A binder at this site has to meet greasy and charged surfaces at once, replacing the water around polar groups while covering the hydrocarbon between them. The target is a heavy-metal-associated domain-containing protein from Nakamurella, and the binder is a nanobody. All structures and binding outcomes here are calculated, not measured.

Target sequence: MTQITSVPVLESFTTTFEVVGMTCSHCVGSVTGELTDTVLGVRNVQIDLASGEVIVVSAVPITESAATAAVEEAGYRLTPGSWR

Starting nanobody: EVQLVESGGGLVQAGGSLRLSCAASGFTSVRRTITWYRQAPGKEREWVAAIDHRGNTAYADSVKGRFTISRDNSKNTVYLQMNSLKPEDTAVYYCNVYEILSIYRNYEYWGQGTQVTVSS

The predicted pose of the binder on its target:
Amino acid sequence: MTQITSVPVLESFTTTFEVVGMTCSHCVGSVTGELTDTVLGVRNVQIDLASGEVIVVSAVPITESAATAAVEEAGYRLTPGSWR
Amino acid sequence: EVQLVESGGGLVQAGGSLRLSCAASGFTSVRRTITWYRQAPGKEREWVAAIDHRGNTAYADSVKGRFTISRDNSKNTVYLQMNSLKPEDTAVYYCNVYEILSIYRNYEYWGQGTQVTVSS
């Protein structure tokens, strides 16, 4: 058994959606934290505050319902129809 | 030192069952996602099932309803119960652990693999 270095994961999924209401860097941290802590398999979250675009890298495909719940727990709203 | 030991593979007839185990030790964070992958000859490695530190699970469509992932925290072991096995399930099955220490410090560990062969 061998420890893998910090090299990126061999297989991953990328999911993109939009979140409404993020106006500051604290907002970004809250959304990132909820996605990472509550959505199975989330490995990395990238947020563009200006556009509200969120890109999630994960070990397995994530569901819109789980992402929506995480975003709502953080206090924001996932834009309907933005899931891609 | 981190250690992953897979076991439970073997030869079984179609329709049969096997339970794979992934015993994991030496980790410093409880925030870990354990994912079973498989790789058949001539194919790319694919995810099969995953379970996280909260107990949430996910399954690939090809195995839903037939495979169940579970965890025994007292033994630091994750299981993959495989029922209704088909010849197309024949593959080397790998346990993968993704350990989250911080948003910038994440580690991935792979087991050595265990062979599952389903005869028709």
């Amino acid at each position: 058994m061998t420890q893998i270095t910090s090299v990126p994961v061999l297989e991953s999924f990328t999911t993109t959606f939009e979140v409404v209401g993020m106006t500051c860097s604290h907002c970004v941290g809250s959304v990132t934290g909820e996605l990472t802590d509550t959505v199975l398999g989330v490995r990395n979250v990238q947020i563009d505050l200006a556009s509200g675009e969120v890109i999630v890298v994960s070990a397995v495909p994530i569901t819109e319902s789980a992402a929506t719940a995480a975003v709502e727990e953080a206090g924001y709203r996932l834009t309907p129809g933005s899931w891609r | 030192e981190v250690q992953l030991v897979e076991s439970g593979g073997g030869l079984v007839q179609a329709g049969g069952s096997l339970r794979l185990s992934c015993a994991a030790s030496g980790f410093t964070s409880v925030r870990r996602t354990i994912t079973w992958y498989r790789q058949a000859p001539g194919k790319e490695r694919e995810w099969v099932a995953a379970i996280d530190h909260r107990g949430n699970t996910a399954y690939a469509d090809s195995v839903k309803g037939r495979f169940t992932i579970s965890r025994d925290n007292s033994k630091n072991t994750v299981y993959l119960q495989m029922n209704s096995l088909k010849p197309e399930d024949t593959a080397v099955y790998y346990c993968n652990v993704y350990e989250i220490l911080s948003i910038y410090r994440n580690y991935e560990y792979w087991g050595q693999g265990t062979q599952v062969t389903v005869s028709s």

Numbering is sequential along each chain, with no antibody scheme. The target offers acidic Asp37 on a helix, basic Arg43 on a strand, and nonpolar Leu40, Val60 and Pro61 in loops. Each trial mutates the running best, initially the starting nanobody.

## Trial 1: positions 31 and 35

Arginine 31 to glutamate and threonine 35 to aspartate alter CDR1, where Arg31 forms a salt bridge with target Asp37 and Thr35 grazes target Ala59 and Val60. The result is a predicted loss, and the pair is dropped. The variant cannot be placed reliably; setting one acid against another may contribute.

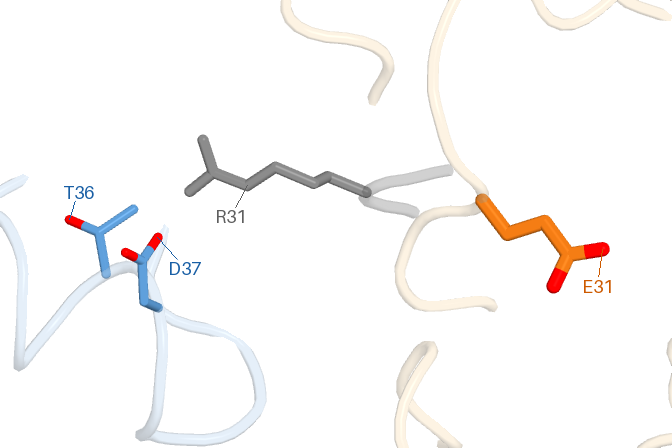
Arginine 31 to glutamate, overlaid on the earlier pose near target Thr36 and Asp37, with the old side chain gray, the new orange and target residues blue. Each close-up shows one of several predicted models, with close polar atoms joined by dashes; only those that persist from model to model count as bonds in the text.

## Trial 2: positions 52 and 108

Aspartate 52 to isoleucine replaces a CDR2 contact with target Leu40, and glutamate 108 to arginine a CDR3 contact with target Val9. Predicted affinity falls, so neither stays. The binding geometry is uncertain, though Arg108 could be repelled by target Arg43.

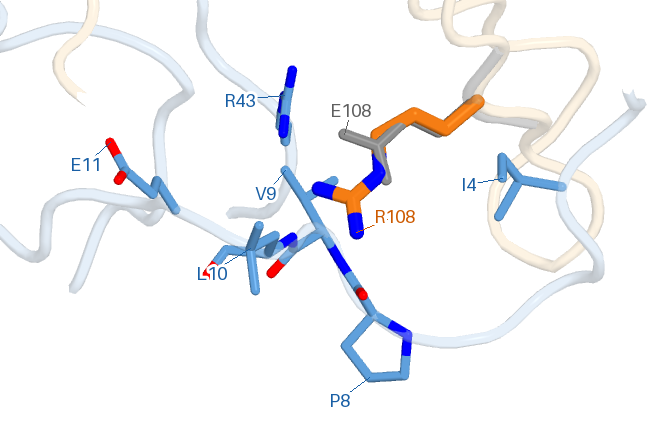
Glutamate 108 to arginine, overlaid on the earlier pose near target Val9 and Arg43.

## Trial 3: positions 52 and 106

Aspartate 52 to asparagine neutralizes the residue against target Leu40, while asparagine 106 to phenylalanine enlarges one that brushes target Arg43. The calculation disfavors the pair, which is discarded. No dependable arrangement emerges to explain why.

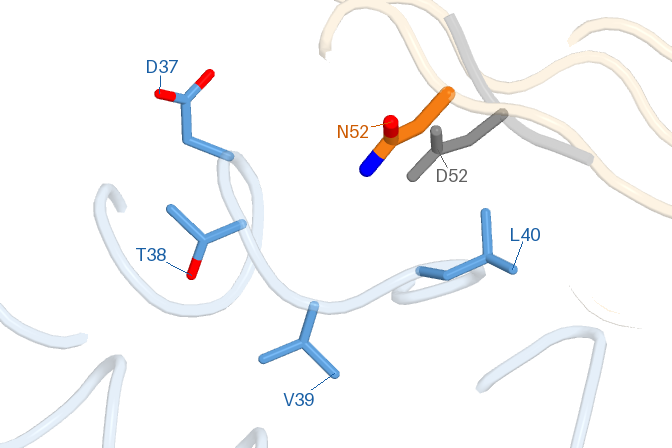
Aspartate 52 to asparagine beside target Asp37 and Leu40.

## Trial 4: positions 50 and 56

In CDR2, alanine 50 to tryptophan comes with asparagine 56 to tyrosine. Ala50 skims target Leu40 and Val60, and Asn56 rests against that leucine. These mutations are predicted to impair binding and are set aside. The complex is poorly defined, perhaps because two rings crowd the leucine.

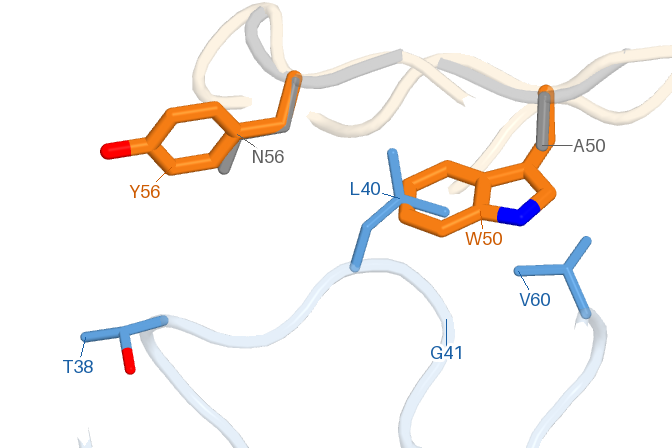
Alanine 50 to tryptophan and asparagine 56 to tyrosine, overlaid on the earlier pose around target Leu40.

## Trial 5: positions 31 and 50

Arginine 31 to tryptophan removes the salt bridge to target Asp37, and alanine 50 to tyrosine adds bulk near target Leu40 and Val60. Predicted affinity falls; the starting design remains. With no trustworthy pose, either the lost charge or crowding could be responsible.

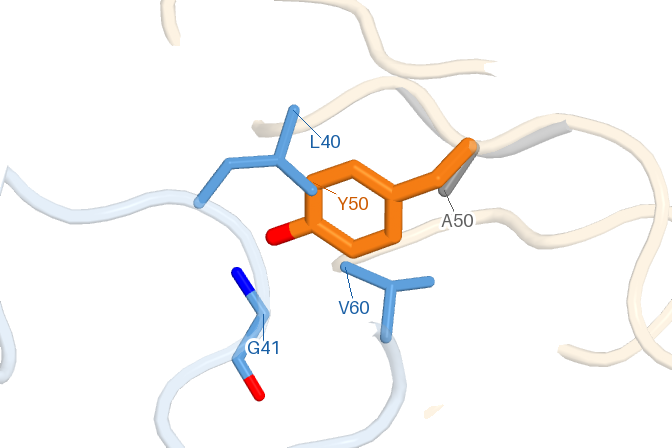
Alanine 50 to tyrosine, overlaid on the earlier pose near target Leu40 and Val60.

## Trial 6: positions 108 and 109

Glutamate 108 to tryptophan changes the contact with target Val9, and tyrosine 109 to phenylalanine one that just reaches target Gln3 and Ile4. A predicted loss rules out the pair. Placement is again unreliable, but losing an acid near target Arg43 is a plausible cost.

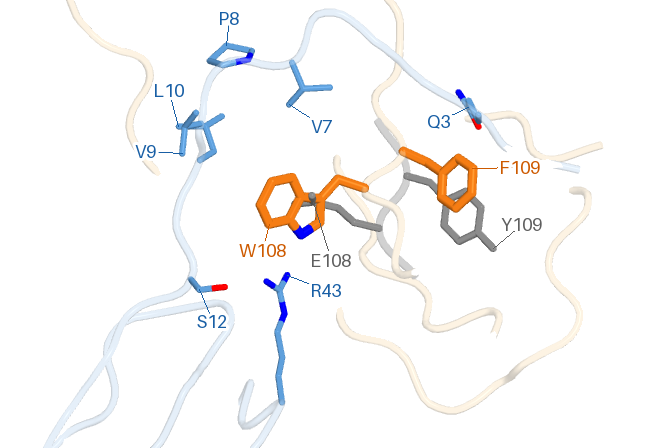
Glutamate 108 to tryptophan and tyrosine 109 to phenylalanine near target Gln3, Val9 and Arg43.

## Trial 7: positions 106 and 109

Asparagine 106 to glycine and tyrosine 109 to glycine remove faint CDR3 contacts with target Arg43 and with target Gln3 and Ile4, respectively. Predicted affinity is essentially unchanged, and the running best stands. Neither glycine holds a contact, suggesting that the original side chains contribute little.

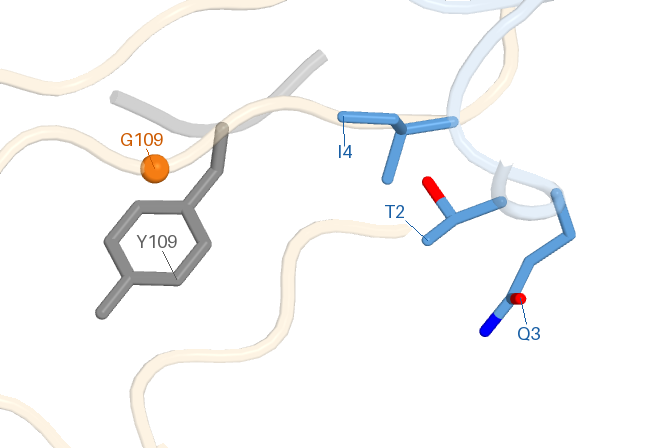
Tyrosine 109 to glycine beside target Gln3 and Ile4.

## Trial 8: positions 54 and 108

Arginine 54 to asparagine shortens a CDR2 residue that hydrogen-bonds to the backbone of target Asp37 and leans on target Thr38. Glutamate 108 to aspartate shortens the acid against target Val9. The pair is predicted to improve binding and enters the running best.

Asn54 keeps the backbone bond, and Asp108 forms a salt bridge with target Arg43. The nanobody's His53 gains hydrogen bonds to both backbone and side chain of target Asp37, while its Ala50 settles against target Leu40. Better pairing at both target charges probably helps, although neither mutation is isolated.

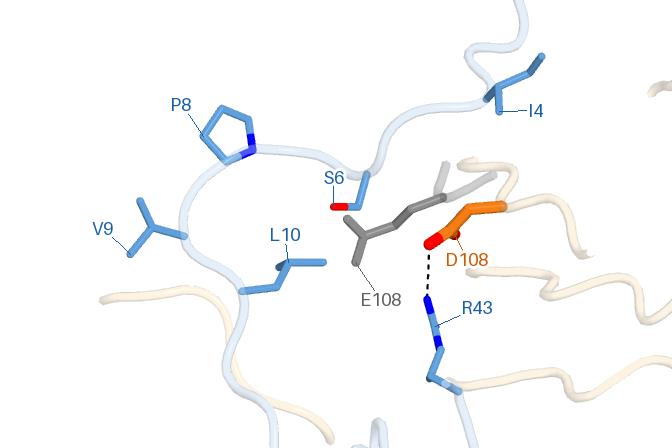
Glutamate 108 to aspartate near target Val9 and Arg43.

## Trial 9: positions 34 and 57

Isoleucine 34 to threonine affects a CDR1 residue without lasting target contact, and threonine 57 to methionine a CDR2 residue grazing target Leu40. The calculation favors them, and both carry forward. Thr34 still has no stable partner and Met57 only brushes the leucine, so contacts leave the result unexplained.

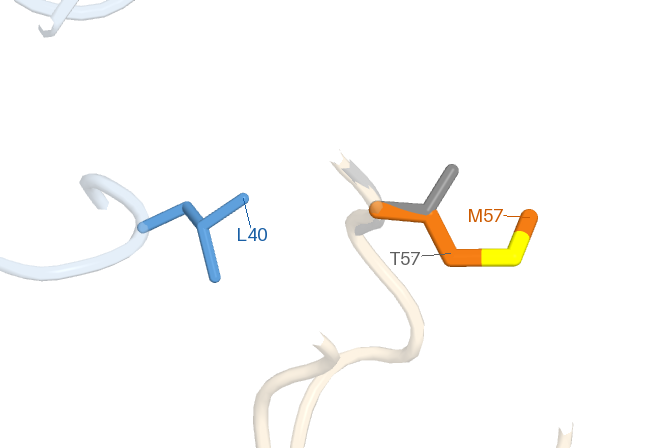
Threonine 57 to methionine beside target Leu40.

## Trial 10: positions 33 and 57

Threonine 33 to aspartate and methionine 57 to isoleucine both act near target Leu40, which each old residue touches lightly; Thr33 also skims target Gly41. This is a predicted loss, and neither is retained.

Asp33 makes no persistent contact, while Ile57 still grazes the leucine. The nanobody's Ala58 gains packing there, but His53 loses its side-chain bond to target Asp37, Tyr98 its bond to target Arg43's backbone, and Ile100 its contact with target Thr36. A charge beside a nonpolar patch may unsettle the fit.

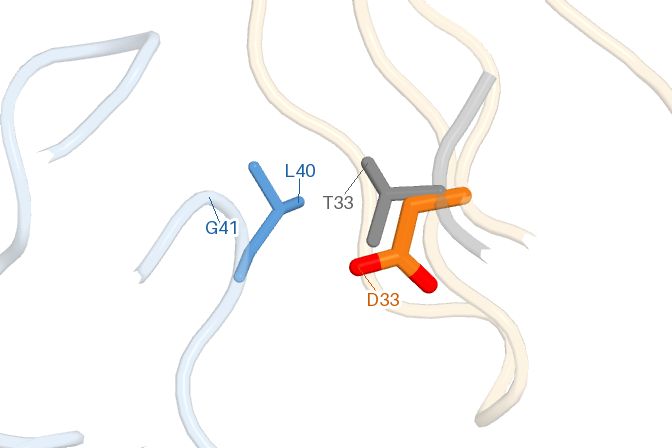
Threonine 33 to aspartate near target Leu40 and Gly41.

## Trial 11: positions 98 and 109

Tyrosine 98 to proline replaces a CDR3 residue that lies against target Arg43 and hydrogen-bonds to its backbone. Tyrosine 109 to histidine changes a marginal contact with target Ile4. Predicted affinity falls sharply, and both are dropped. No convincing pose remains. Since position 109 tolerates glycine in trial 7, losing Tyr98 is the likelier cause.

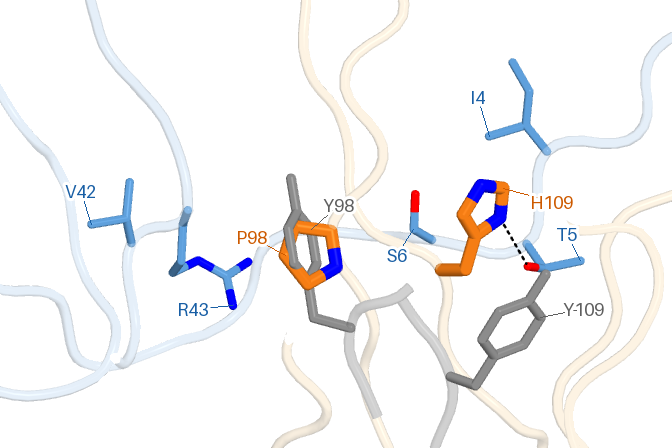
Tyrosine 98 to proline and tyrosine 109 to histidine near target Ile4 and Arg43.

## Trial 12: positions 58 and 98

Alanine 58 to tyrosine enlarges a CDR2 residue skimming target Leu40, and tyrosine 98 to arginine replaces the ring bonded to target Arg43's backbone. A large predicted loss excludes the pair. The geometry is uncertain, but trading a hydrogen-bonding ring for a like charge could be costly, as could bulk at 58.

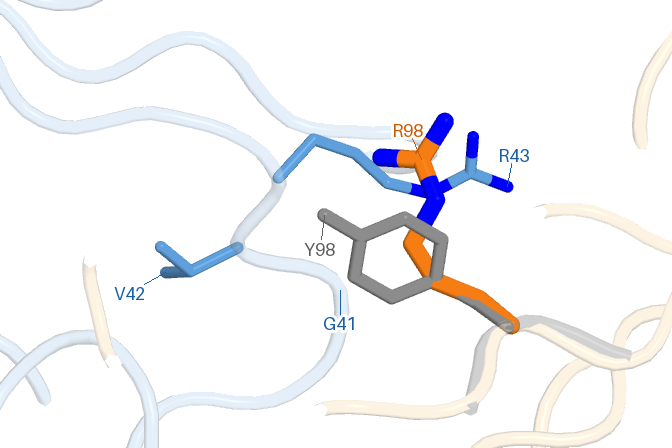
Tyrosine 98 to arginine, overlaid on the earlier pose near target Arg43.

## Trial 13: positions 103 and 106

In CDR3, isoleucine 103 to proline accompanies asparagine 106 to glycine. Ile103 grazes target Gly29 and Gly33, and Asn106 now has no stable partner. The pair brings a predicted gain and joins the running best.

Pro103 nestles against target Thr32 and Gly33, the nanobody's Tyr104 also reaches that threonine, and Gly106 stays free of lasting contacts. A compact ring may suit the helix surface that glycine leaves open, though Gly106 could help shape the loop.

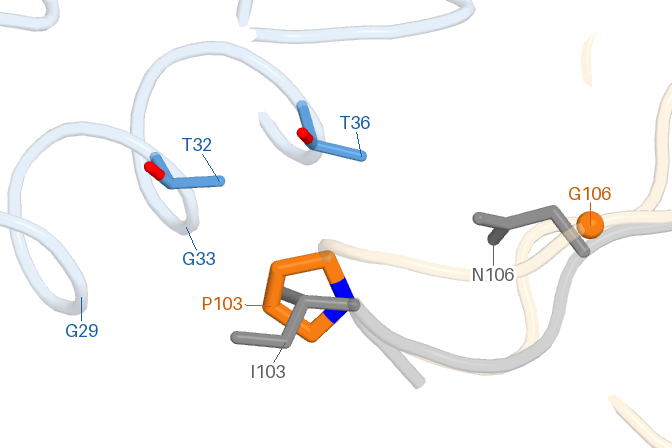
Isoleucine 103 to proline and asparagine 106 to glycine, with target Thr32 and Gly33.

## Trial 14: positions 53 and 108

Histidine 53 to serine shrinks a CDR2 residue that touches target Asp37 and bonds to its backbone and side chain. Aspartate 108 to glutamate lengthens the partner of target Arg43. The calculation disfavors this variant, so the running best stands.

Ser53 holds no contact. Glu108 keeps the salt bridge and adds packing and a backbone hydrogen bond at target Val9, but the pose shifts, and framework Arg45 and Trp110 leave target Leu10. The missing histidine bonds and that shift may both matter.

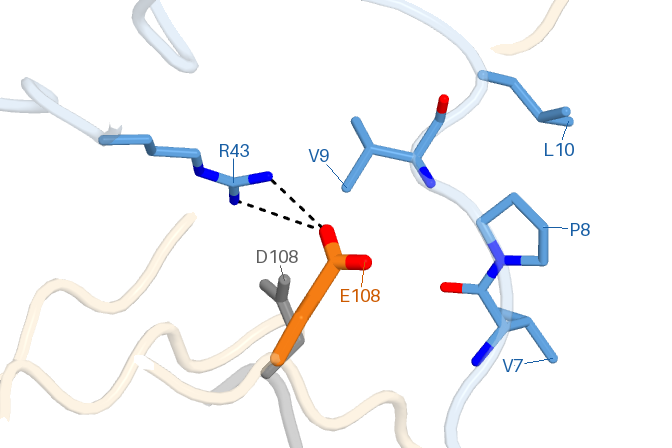
Aspartate 108 to glutamate near target Val9, Leu10 and Arg43.

## Trial 15: positions 31 and 54

Arginine 31 to histidine and asparagine 54 to threonine change two partners of target Asp37, providing a salt bridge and a backbone hydrogen bond, respectively. They are predicted to impair binding and are discarded. Both replacements merely brush the aspartate, and the nanobody's His53 loses its side-chain bond to it, suggesting an interdependent polar network.

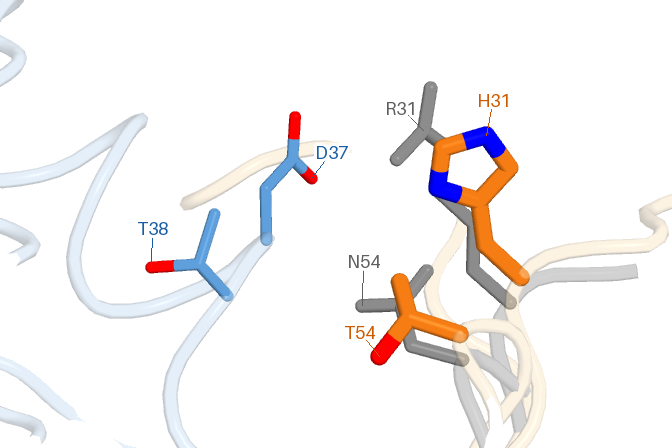
Asparagine 54 to threonine and arginine 31 to histidine beside target Asp37 and Thr38.

## Trial 16: positions 53 and 103

Histidine 53 to tyrosine changes the residue doubly bonded to target Asp37, and proline 103 to tyrosine the one against target Thr32 and Gly33. Predicted affinity falls steeply; neither is kept.

Tyr53 retains only the backbone bond, Tyr103 touches only target Gly33, and the nanobody's Asn56 loses its bond to target Thr38's backbone. The larger rings probably fit these close quarters poorly.

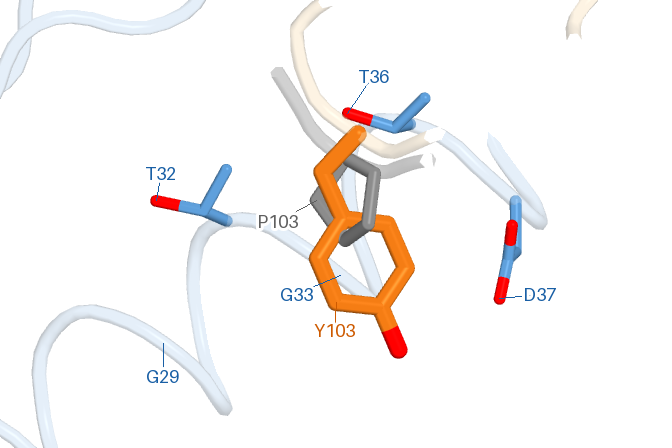
Proline 103 to tyrosine near target Thr32 and Gly33.

## The overall best

The design from trial 13 carries Thr34, Asn54, Met57, Pro103, Gly106 and Asp108. It shows a large predicted gain over the start, with a moderately confident interface.

Final nanobody: EVQLVESGGGLVQAGGSLRLSCAASGFTSVRRTTTWYRQAPGKEREWVAAIDHNGNMAYADSVKGRFTISRDNSKNTVYLQMNSLKPEDTAVYYCNVYEILSPYRGYDYWGQGTQVTVSS

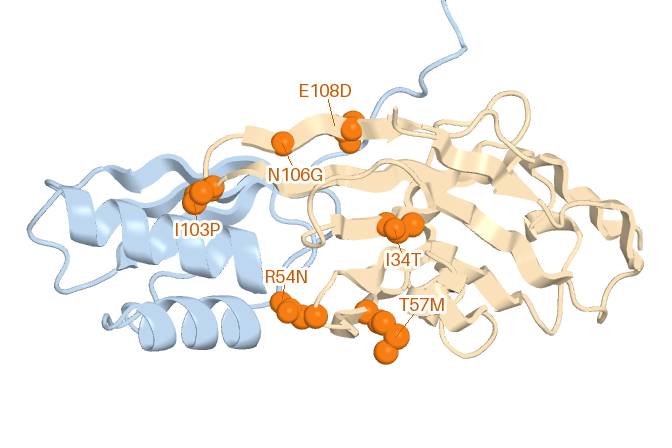
The final complex, with the target pale blue, the nanobody pale orange and mutated side chains as orange spheres.

## What this target wants

The predictions favor surrounding target Asp37 with a positive charge and hydrogen-bond donors: the nanobody's Arg31, His53 and Asn54. At target Arg43 they favor an acid at 108, aspartate in the best design, alongside hydrogen bonds from Tyr98 and Asn96. Compact Pro103, with Ile100 and Tyr104, covers the target helix.

Modest side chains, Ala50, Asp52 and Asn56, enclose target Leu40. Framework Trp47 covers target Phe13, Val60 and Pro61, while framework Tyr37, Arg45 and Trp110 meet target Leu10.

Because mutations come in pairs, individual effects remain inferences. The calculations nevertheless discourage matching the target's charges with like ones, crowding its Leu40 with aromatic rings, and giving up the nanobody's Arg31, His53 or Tyr98.